Designing a nanobody against a bacterial DUF465 domain-containing protein

The surface this nanobody covers on its target, a bacterial DUF465 domain-containing protein, is almost entirely helical. It mixes nonpolar side chains and a tyrosine with charged arginines and glutamates. All structures and outcomes here come from comparing computer predictions, and none is measured.

Target sequence: MSIRMLARDLYRLEKEVEELEKELNRAPLEQRPELKDRLRKLKADRNKLRRALEGSKEPPAYRQPR

Starting nanobody: EVQLVESGGGLVQPGGSLTLSCAASGFTVSDDLMAWYRQAPGKKRELVAGILPSGYTIYDDSVKGRFTISRDNAKNSVYLQMNSLRAEDTAVYYCARIDPDSDDEDYDVWGQGTLVTVSS

Co-folded model of the target and the binder:
């Protein structure tokens, strides 16, 4: 996956984070726990993409021999 | 009209520094994914640095630690600080606004380019 494609995906995801933060800021108290959970999950996805853009150094997903 | 105008290119010795500027008009740079690309003779254009509306920056591995992308929202401008320049950094550098919806770079907005020559 190219660095350009990852950057575009990150752009879209960061827009979603921003919009959800705005929604949370104006939400009534009874809605906030659900919105906070959604935001936490979305930020986790954003952080994963940020790590991918910081390099191709992530170890391969494989099981080490015993 | 959406327009990007690069400046600051020139001839520099290896190990030297240069600052590229990109002045934007017709849109607000802080709302978009802005990037610097470079194209050396006979090679594909490659993305070297990007900056997101959040201020998060991205870099190609070949320039990490040497190049810094930044943005001045008051001047509606994007910059590339290039330090520790090497002969392989010789290229035409382009400012771009990356289209978030297309894989095709032809849909991005491009400046005219500014030539950086690193002479050994």
């Amino acid at each position: 996956m190219s660095i350009r494609m990852l950057a575009r995906d990150l752009y879209r995801l960061e827009k979603e984070v921003e919009e959800l933060e705005k929604e949370l800021n104006r939400a009534p108290l009874e809605q906030r726990p659900e919105l906070k959970d959604r935001l936490r999950k979305l930020k986790a996805d954003r952080n994963k993409l940020r790590r991918a853009l910081e390099g191709s150094k992530e170890p391969p997903a494989y099981r080490q021999p015993r | 009209e959406v327009q990007l105008v690069e400046s600051g290119g020139g001839l520099v010795q290896p190990g030297g520094s240069l600052t590229l500027s990109c002045a934007a008009s017709g849109f607000t740079v802080s709302d978009d994914l802005m990037a610097w690309y470079r194209q050396a003779p006979g090679k594909k254009r490659e993305l070297v640095a990007g900056i997101l509306p959040s201020g998060y920056t991205i870099y190609d591995d070949s320039v990490k630690g040497r190049f810094t992308i930044s943005r001045d929202n008051a001047k509606n401008s994007v910059y590339l600080q290039m330090n520790s320049l090497r002969a392989e950094d010789t290229a035409v550098y382009y400012c771009a606004r990356i289209d978030p919806d297309s894989d095709d770079e032809d849909y991005d907005v491009w400046g005219q380019g500014t030539l950086v020559t690193v002479s050994s």

Numbering runs sequentially along each chain, without an antibody scheme. At the start, the binder's CDR1 loop lies against target Ala7, Arg8 and Tyr11. CDR2 reaches from target Leu10, Tyr11 and Glu14 across to Arg50, Leu53 and Glu54, while CDR3 mainly meets target Arg4 and Arg8. Each variant adds a mutation to the best design so far and is compared with it.

1. What would you anticipate from tyrosine in place of Leu52 in the binder? A predicted decline. This CDR2 leucine rests against target Leu10, Tyr11 and Glu14. The variant has no reliably modelled pose, so it is only an inference that the larger ring fits poorly. Leucine stays.

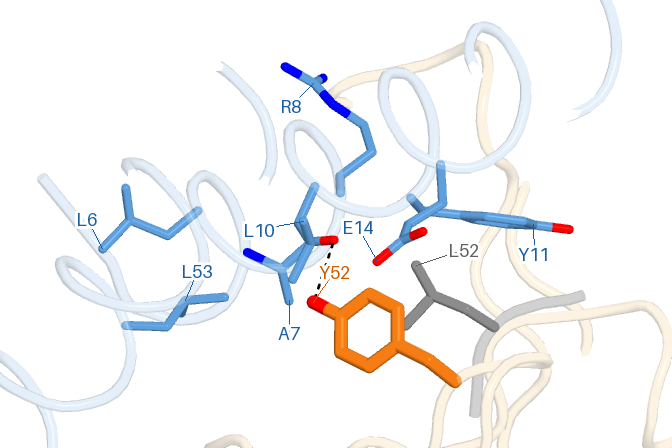
Tyrosine (new, orange) in place of Leu52 (old, gray), with target residues in blue, including Leu10, Tyr11 and Glu14. Each close-up shows one of several predicted models, with close polar atoms joined by dashes; only those that persist from model to model count as bonds in the text.

2. Does tyrosine in place of Ser54 enhance predicted affinity? No, it greatly diminishes it. The small CDR2 serine hydrogen-bonds to target Glu14. A bulky ring may be unable to preserve that bond, though the variant cannot be placed with confidence. Serine stays.

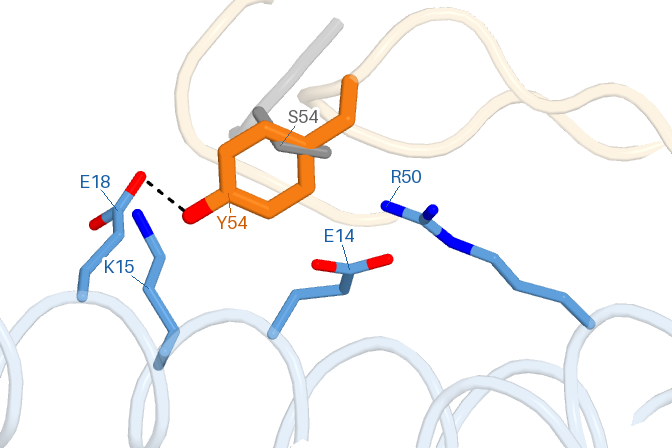
Tyrosine in place of Ser54, with target Glu14, Lys15, Glu18 and Arg50.

3. Does phenylalanine in place of Tyr56 favour or disfavour modelled binding? It favours it. The CDR2 tyrosine packs against target Leu10 and Arg50, and hydrogen-bonds to Glu54 and the Arg50 backbone. Phenylalanine gives up those bonds but extends the packing to Leu53 and Glu54, suggesting that a well-seated ring is worth more than the hydroxyl. The mutation is carried forward.

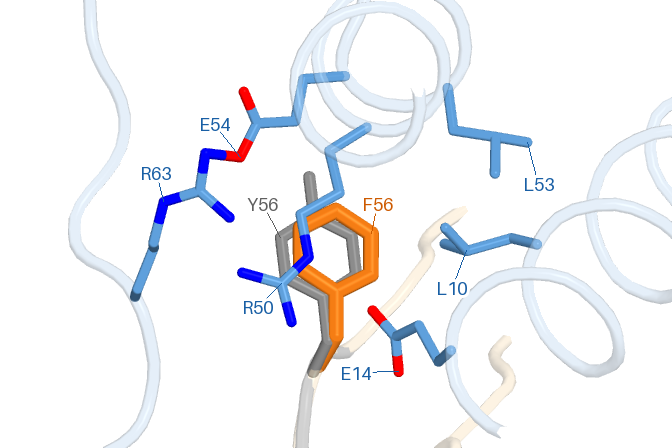
Phenylalanine in place of Tyr56, the old binder laid onto the new pose, with target Leu10, Arg50, Leu53 and Glu54.

4. Is glutamine in place of Phe56 a help, a hindrance or neither? A hindrance to predicted binding. Where the ring lies against target Leu10, Arg50, Leu53 and Glu54, glutamine only grazes Leu10, Glu14 and Arg50. A flexible polar chain seems a poor substitute for a broad nonpolar face, and phenylalanine remains.

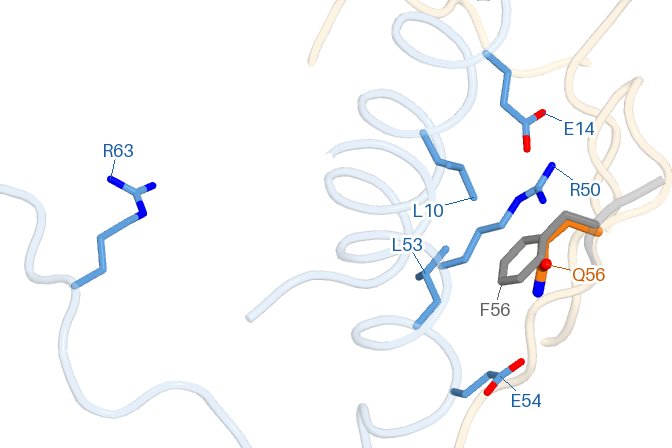
Glutamine in place of Phe56, with target Leu10, Glu14, Arg50, Leu53 and Glu54.

5. Is valine in place of Leu33 expected to enhance or reduce affinity? To reduce it sharply. This CDR1 leucine sits against target Ala7 and Tyr11. Valine is a carbon shorter and may not reach far enough, but there is no dependable pose to confirm this. Leucine is kept.

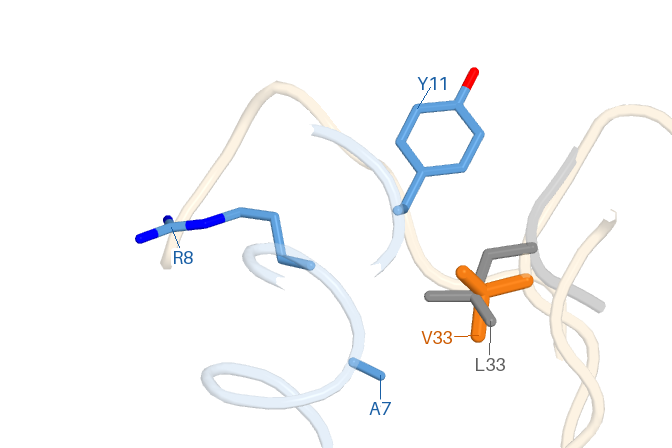
Valine in place of Leu33, with target Ala7, Arg8 and Tyr11.

6. What would you anticipate from asparagine in place of Asp99? A predicted improvement. The mutation removes a negative charge from CDR3 with little change in shape. Both residues only brush target Arg4 and Arg8, so the contacts do not explain the gain. This variant becomes the best design so far.

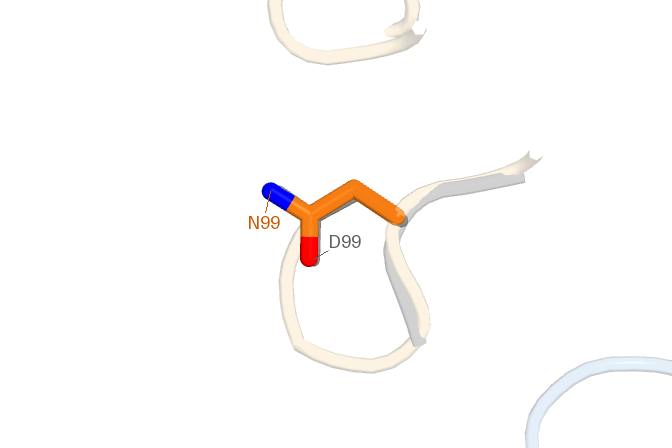
Asparagine in place of Asp99, with no target residue close enough to be drawn.

7. Does lysine in place of Leu52 enhance computed affinity? No, it is much diminished. Leucine covers target Leu10 and Tyr11, whereas the variant's placement is uncertain. Taken with the tyrosine result, this suggests that the patch suits a moderately sized, wholly nonpolar side chain. Leucine stays.

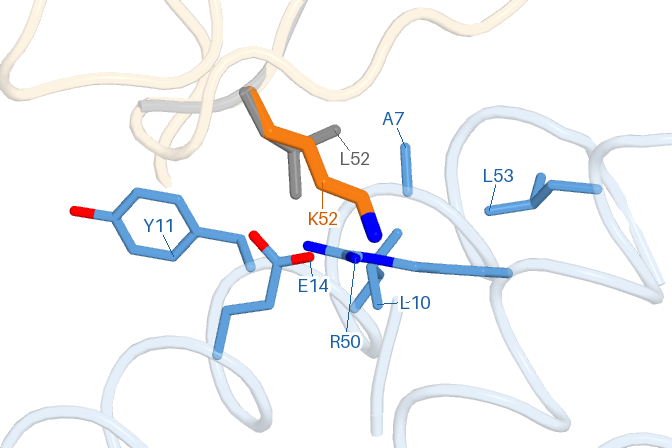
Lysine in place of Leu52, the variant laid onto the earlier design's pose, with target Leu10, Tyr11 and Glu14.

8. Does phenylalanine in place of Ile58 favour or disfavour predicted binding? It favours it. At this CDR2 position, both side chains meet target Ile3, Ala7 and Leu53. Since the partners are unchanged, the broader ring probably fills the same nonpolar patch more completely. The mutation is carried forward.

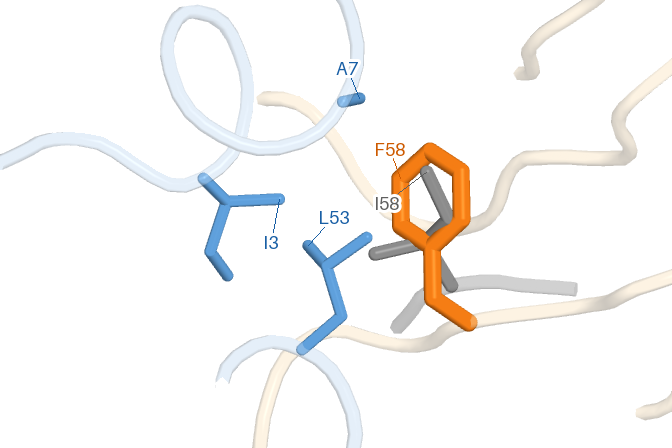
Phenylalanine in place of Ile58, with target Ile3, Ala7 and Leu53.

9. What is your verdict on aspartate in place of Ser54: help, hindrance or neither? A predicted hindrance. Aspartate forms a salt bridge with target Arg50, but replaces serine's hydrogen bond to target Glu14 with a close approach of negative charges. Repulsion and the lost bond apparently outweigh the bridge, so serine remains.

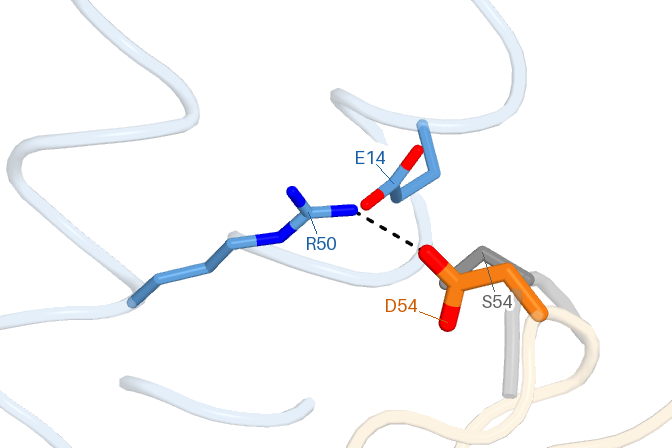
Aspartate in place of Ser54, with target Glu14 and Arg50.

10. Is threonine in place of Ile98 expected to enhance or reduce affinity? To reduce it greatly. The CDR3 isoleucine lies against target Arg4 and Arg8, while the smaller, more polar threonine scarcely reaches Arg4. Arginine offers a hydrocarbon stem as well as a charge, which may explain the value of a nonpolar neighbour. Isoleucine stays.

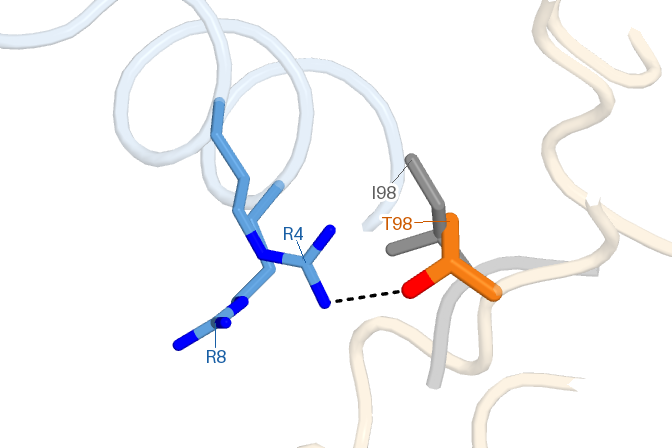
Threonine in place of Ile98, with target Arg4 and Arg8.

11. What would you anticipate from isoleucine in place of Leu33? Essentially no predicted change. Leucine here contacts target Ala7, Arg8 and Tyr11, and isoleucine retains Arg8 and Tyr11. Isoleucine branches like valine but matches leucine in size, so size seems to matter more than branching. The design keeps leucine.

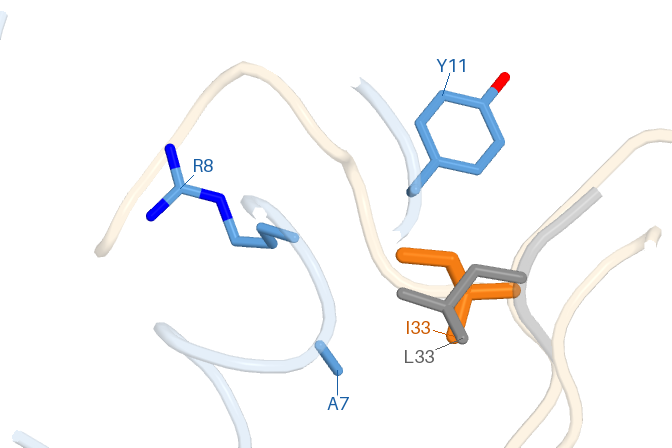
Isoleucine in place of Leu33, with target Ala7, Arg8 and Tyr11.

12. Does valine in place of Phe58 enhance predicted affinity? No, it diminishes it. Valine keeps the ring's contacts with target Ile3 and Leu53 but loses Ala7, probably leaving the patch underfilled. Binder Asp60 newly meets target Ile3 without making up the difference. Phenylalanine remains.

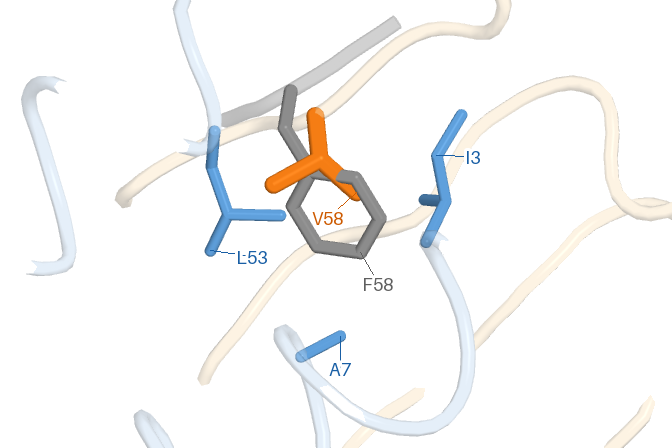
Valine in place of Phe58, with target Ile3, Ala7 and Leu53.

13. Does serine in place of Tyr59 favour or disfavour modelled binding? Neither, it seems. The CDR2 tyrosine only skims target Ile3 and Leu53, and serine skims just Ile3. Binder Lys64 also loses its hydrogen bond to the backbone of target Glu54, so neither that bond nor the ring appears essential. The mutation is not adopted.

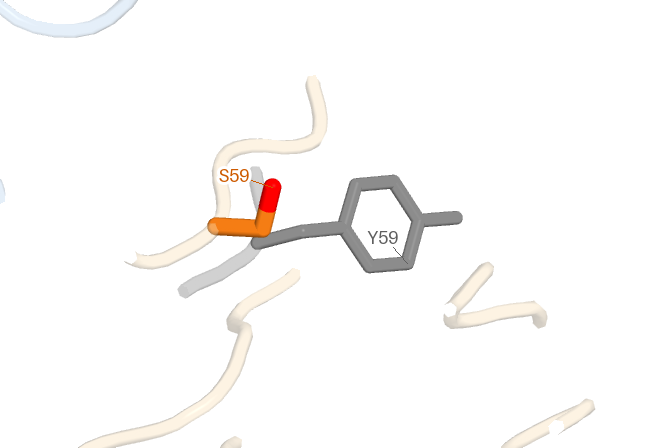
Serine in place of Tyr59, with no target residue close enough to be drawn.

14. Is tyrosine in place of Pro53 a help, a hindrance or neither? A major hindrance, as computed. The CDR2 proline rests on target Tyr11. Tyrosine keeps that contact, spreads onto target Glu14 and Lys15 and hydrogen-bonds to their backbone, but binder Asp103 loses its backbone hydrogen bond to target Arg4. The added bulk, or the loss of proline's rigidity, may disturb the wider fit. Proline stays.

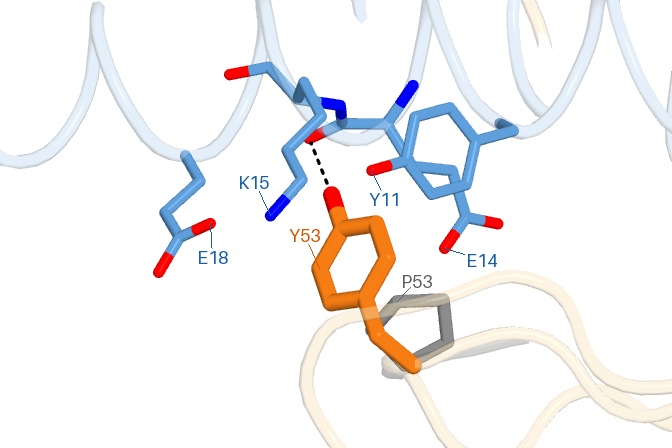
Tyrosine in place of Pro53, with target Tyr11, Glu14, Lys15 and Glu18.

15. Is tyrosine in place of Phe56 expected to enhance or reduce affinity? To reduce it. Restoring the hydroxyl brings back the hydrogen bonds to target Glu54 and the Arg50 backbone, but sacrifices packing against Leu53 and Glu54. Those bonds may not repay the cost of taking a hydroxyl out of water. Phenylalanine is kept.

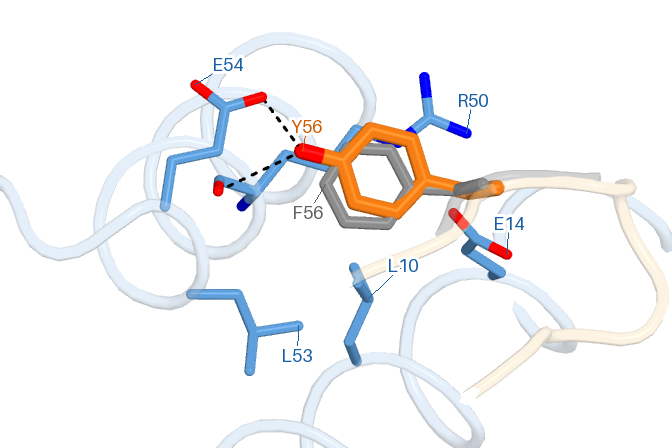
Tyrosine in place of Phe56, with target Leu10, Arg50, Leu53 and Glu54.

16. What would you anticipate from aspartate in place of Glu105? Essentially no change in predicted binding. Either acidic residue at this CDR3 position lies against target Arg4. With charge and contact preserved, the shorter chain seems to make little difference, and glutamate stays.

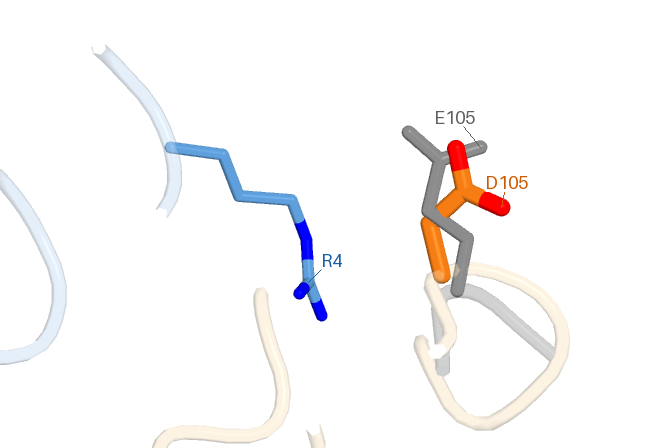
Aspartate in place of Glu105, with target Arg4.

17. Does tyrosine in place of Ser102 enhance computed affinity? No, it is comparable. This CDR3 residue hydrogen-bonds to target Arg4 and Arg8 through its own backbone both before and after, which probably explains why a much larger side chain is tolerated. Serine remains.

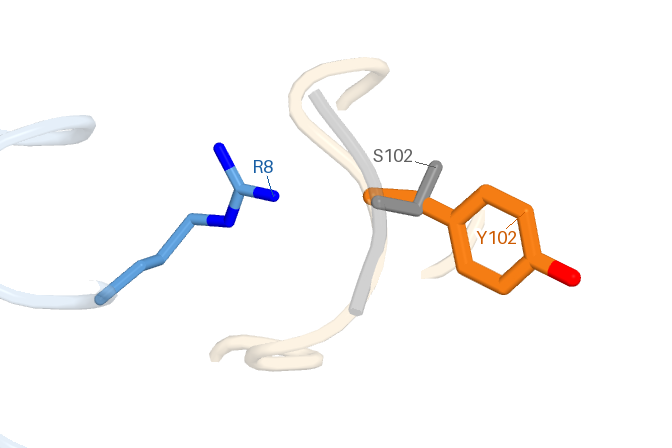
Tyrosine in place of Ser102, with target Arg8.

18. Does arginine in place of Phe56 favour or disfavour predicted binding? It strongly disfavours it. Arginine gains a salt bridge with target Glu54 and still lies against target Arg50, but now brings a like charge close to it. The ring's packing against target Leu10 and Leu53 also disappears. Both costs probably contribute, and phenylalanine stays.

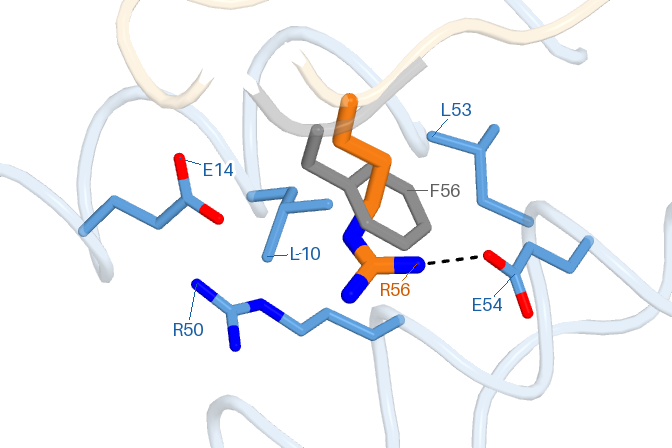
Arginine in place of Phe56, with target Leu10, Arg50, Leu53 and Glu54.

19. What is your verdict on methionine in place of Phe58: help, hindrance or neither? A predicted hindrance. Methionine meets target Ile3, Ala7 and Leu53 just as phenylalanine does, so the contacts alone do not explain the decline. A rigid, flat ring may cover them better than a flexible chain. Phenylalanine is kept.

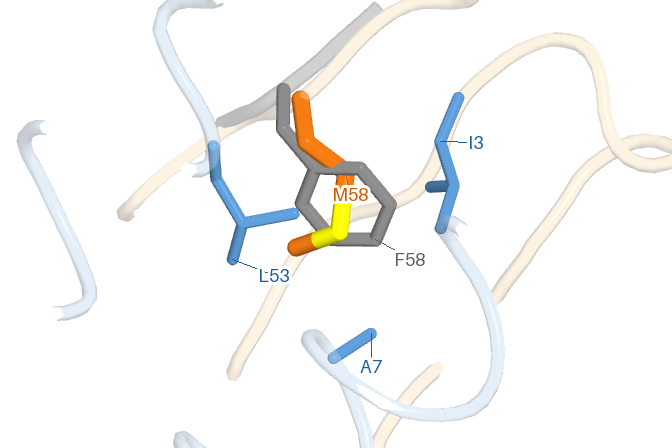
Methionine in place of Phe58, with target Ile3, Ala7 and Leu53.

The best design overall carries phenylalanine in place of Tyr56, phenylalanine in place of Ile58 and asparagine in place of Asp99. It is predicted to bind far better than the starting nanobody, and its interface is modelled with confidence.

Final nanobody: EVQLVESGGGLVQPGGSLTLSCAASGFTVSDDLMAWYRQAPGKKRELVAGILPSGFTFYDDSVKGRFTISRDNAKNSVYLQMNSLRAEDTAVYYCARINPDSDDEDYDVWGQGTLVTVSS

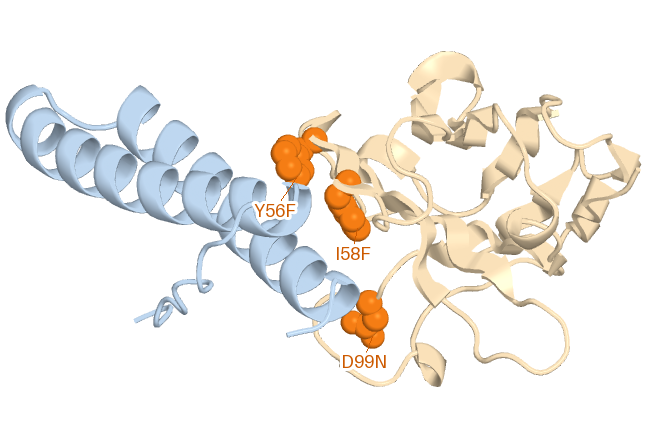
The whole final complex, with the target pale blue, the binder pale orange and the side chains that differ from the start as orange spheres.

Against this target, the predictions favour nonpolar rings in CDR2: Phe56 over target Leu10, Arg50, Leu53 and Glu54, and Phe58 over target Ile3, Ala7 and Leu53. Around target Tyr11, they favour binder Leu52, Pro53 and either leucine or isoleucine at position 33, with the small, neutral Ser54 hydrogen-bonding to target Glu14.

In CDR3, they favour Ile98 against target Arg4 and Arg8 and, for unclear reasons, asparagine at position 99. The same arginines take salt bridges from binder Asp108 and Asp103, neither tested by mutation, and hydrogen-bond to the loop's backbone. Binder positions 59, 102 and 105 tolerate the substitutions tried.

The predictions argue against shrinking the nonpolar side chains at binder positions 33, 58 and 98, putting tyrosine at 52, 53 or 54, adding polarity at 56, or introducing the charges tried at 52 and 54. A new salt bridge or hydrogen bond is no assurance of better modelled binding here, especially when it costs packing or sets like charges side by side.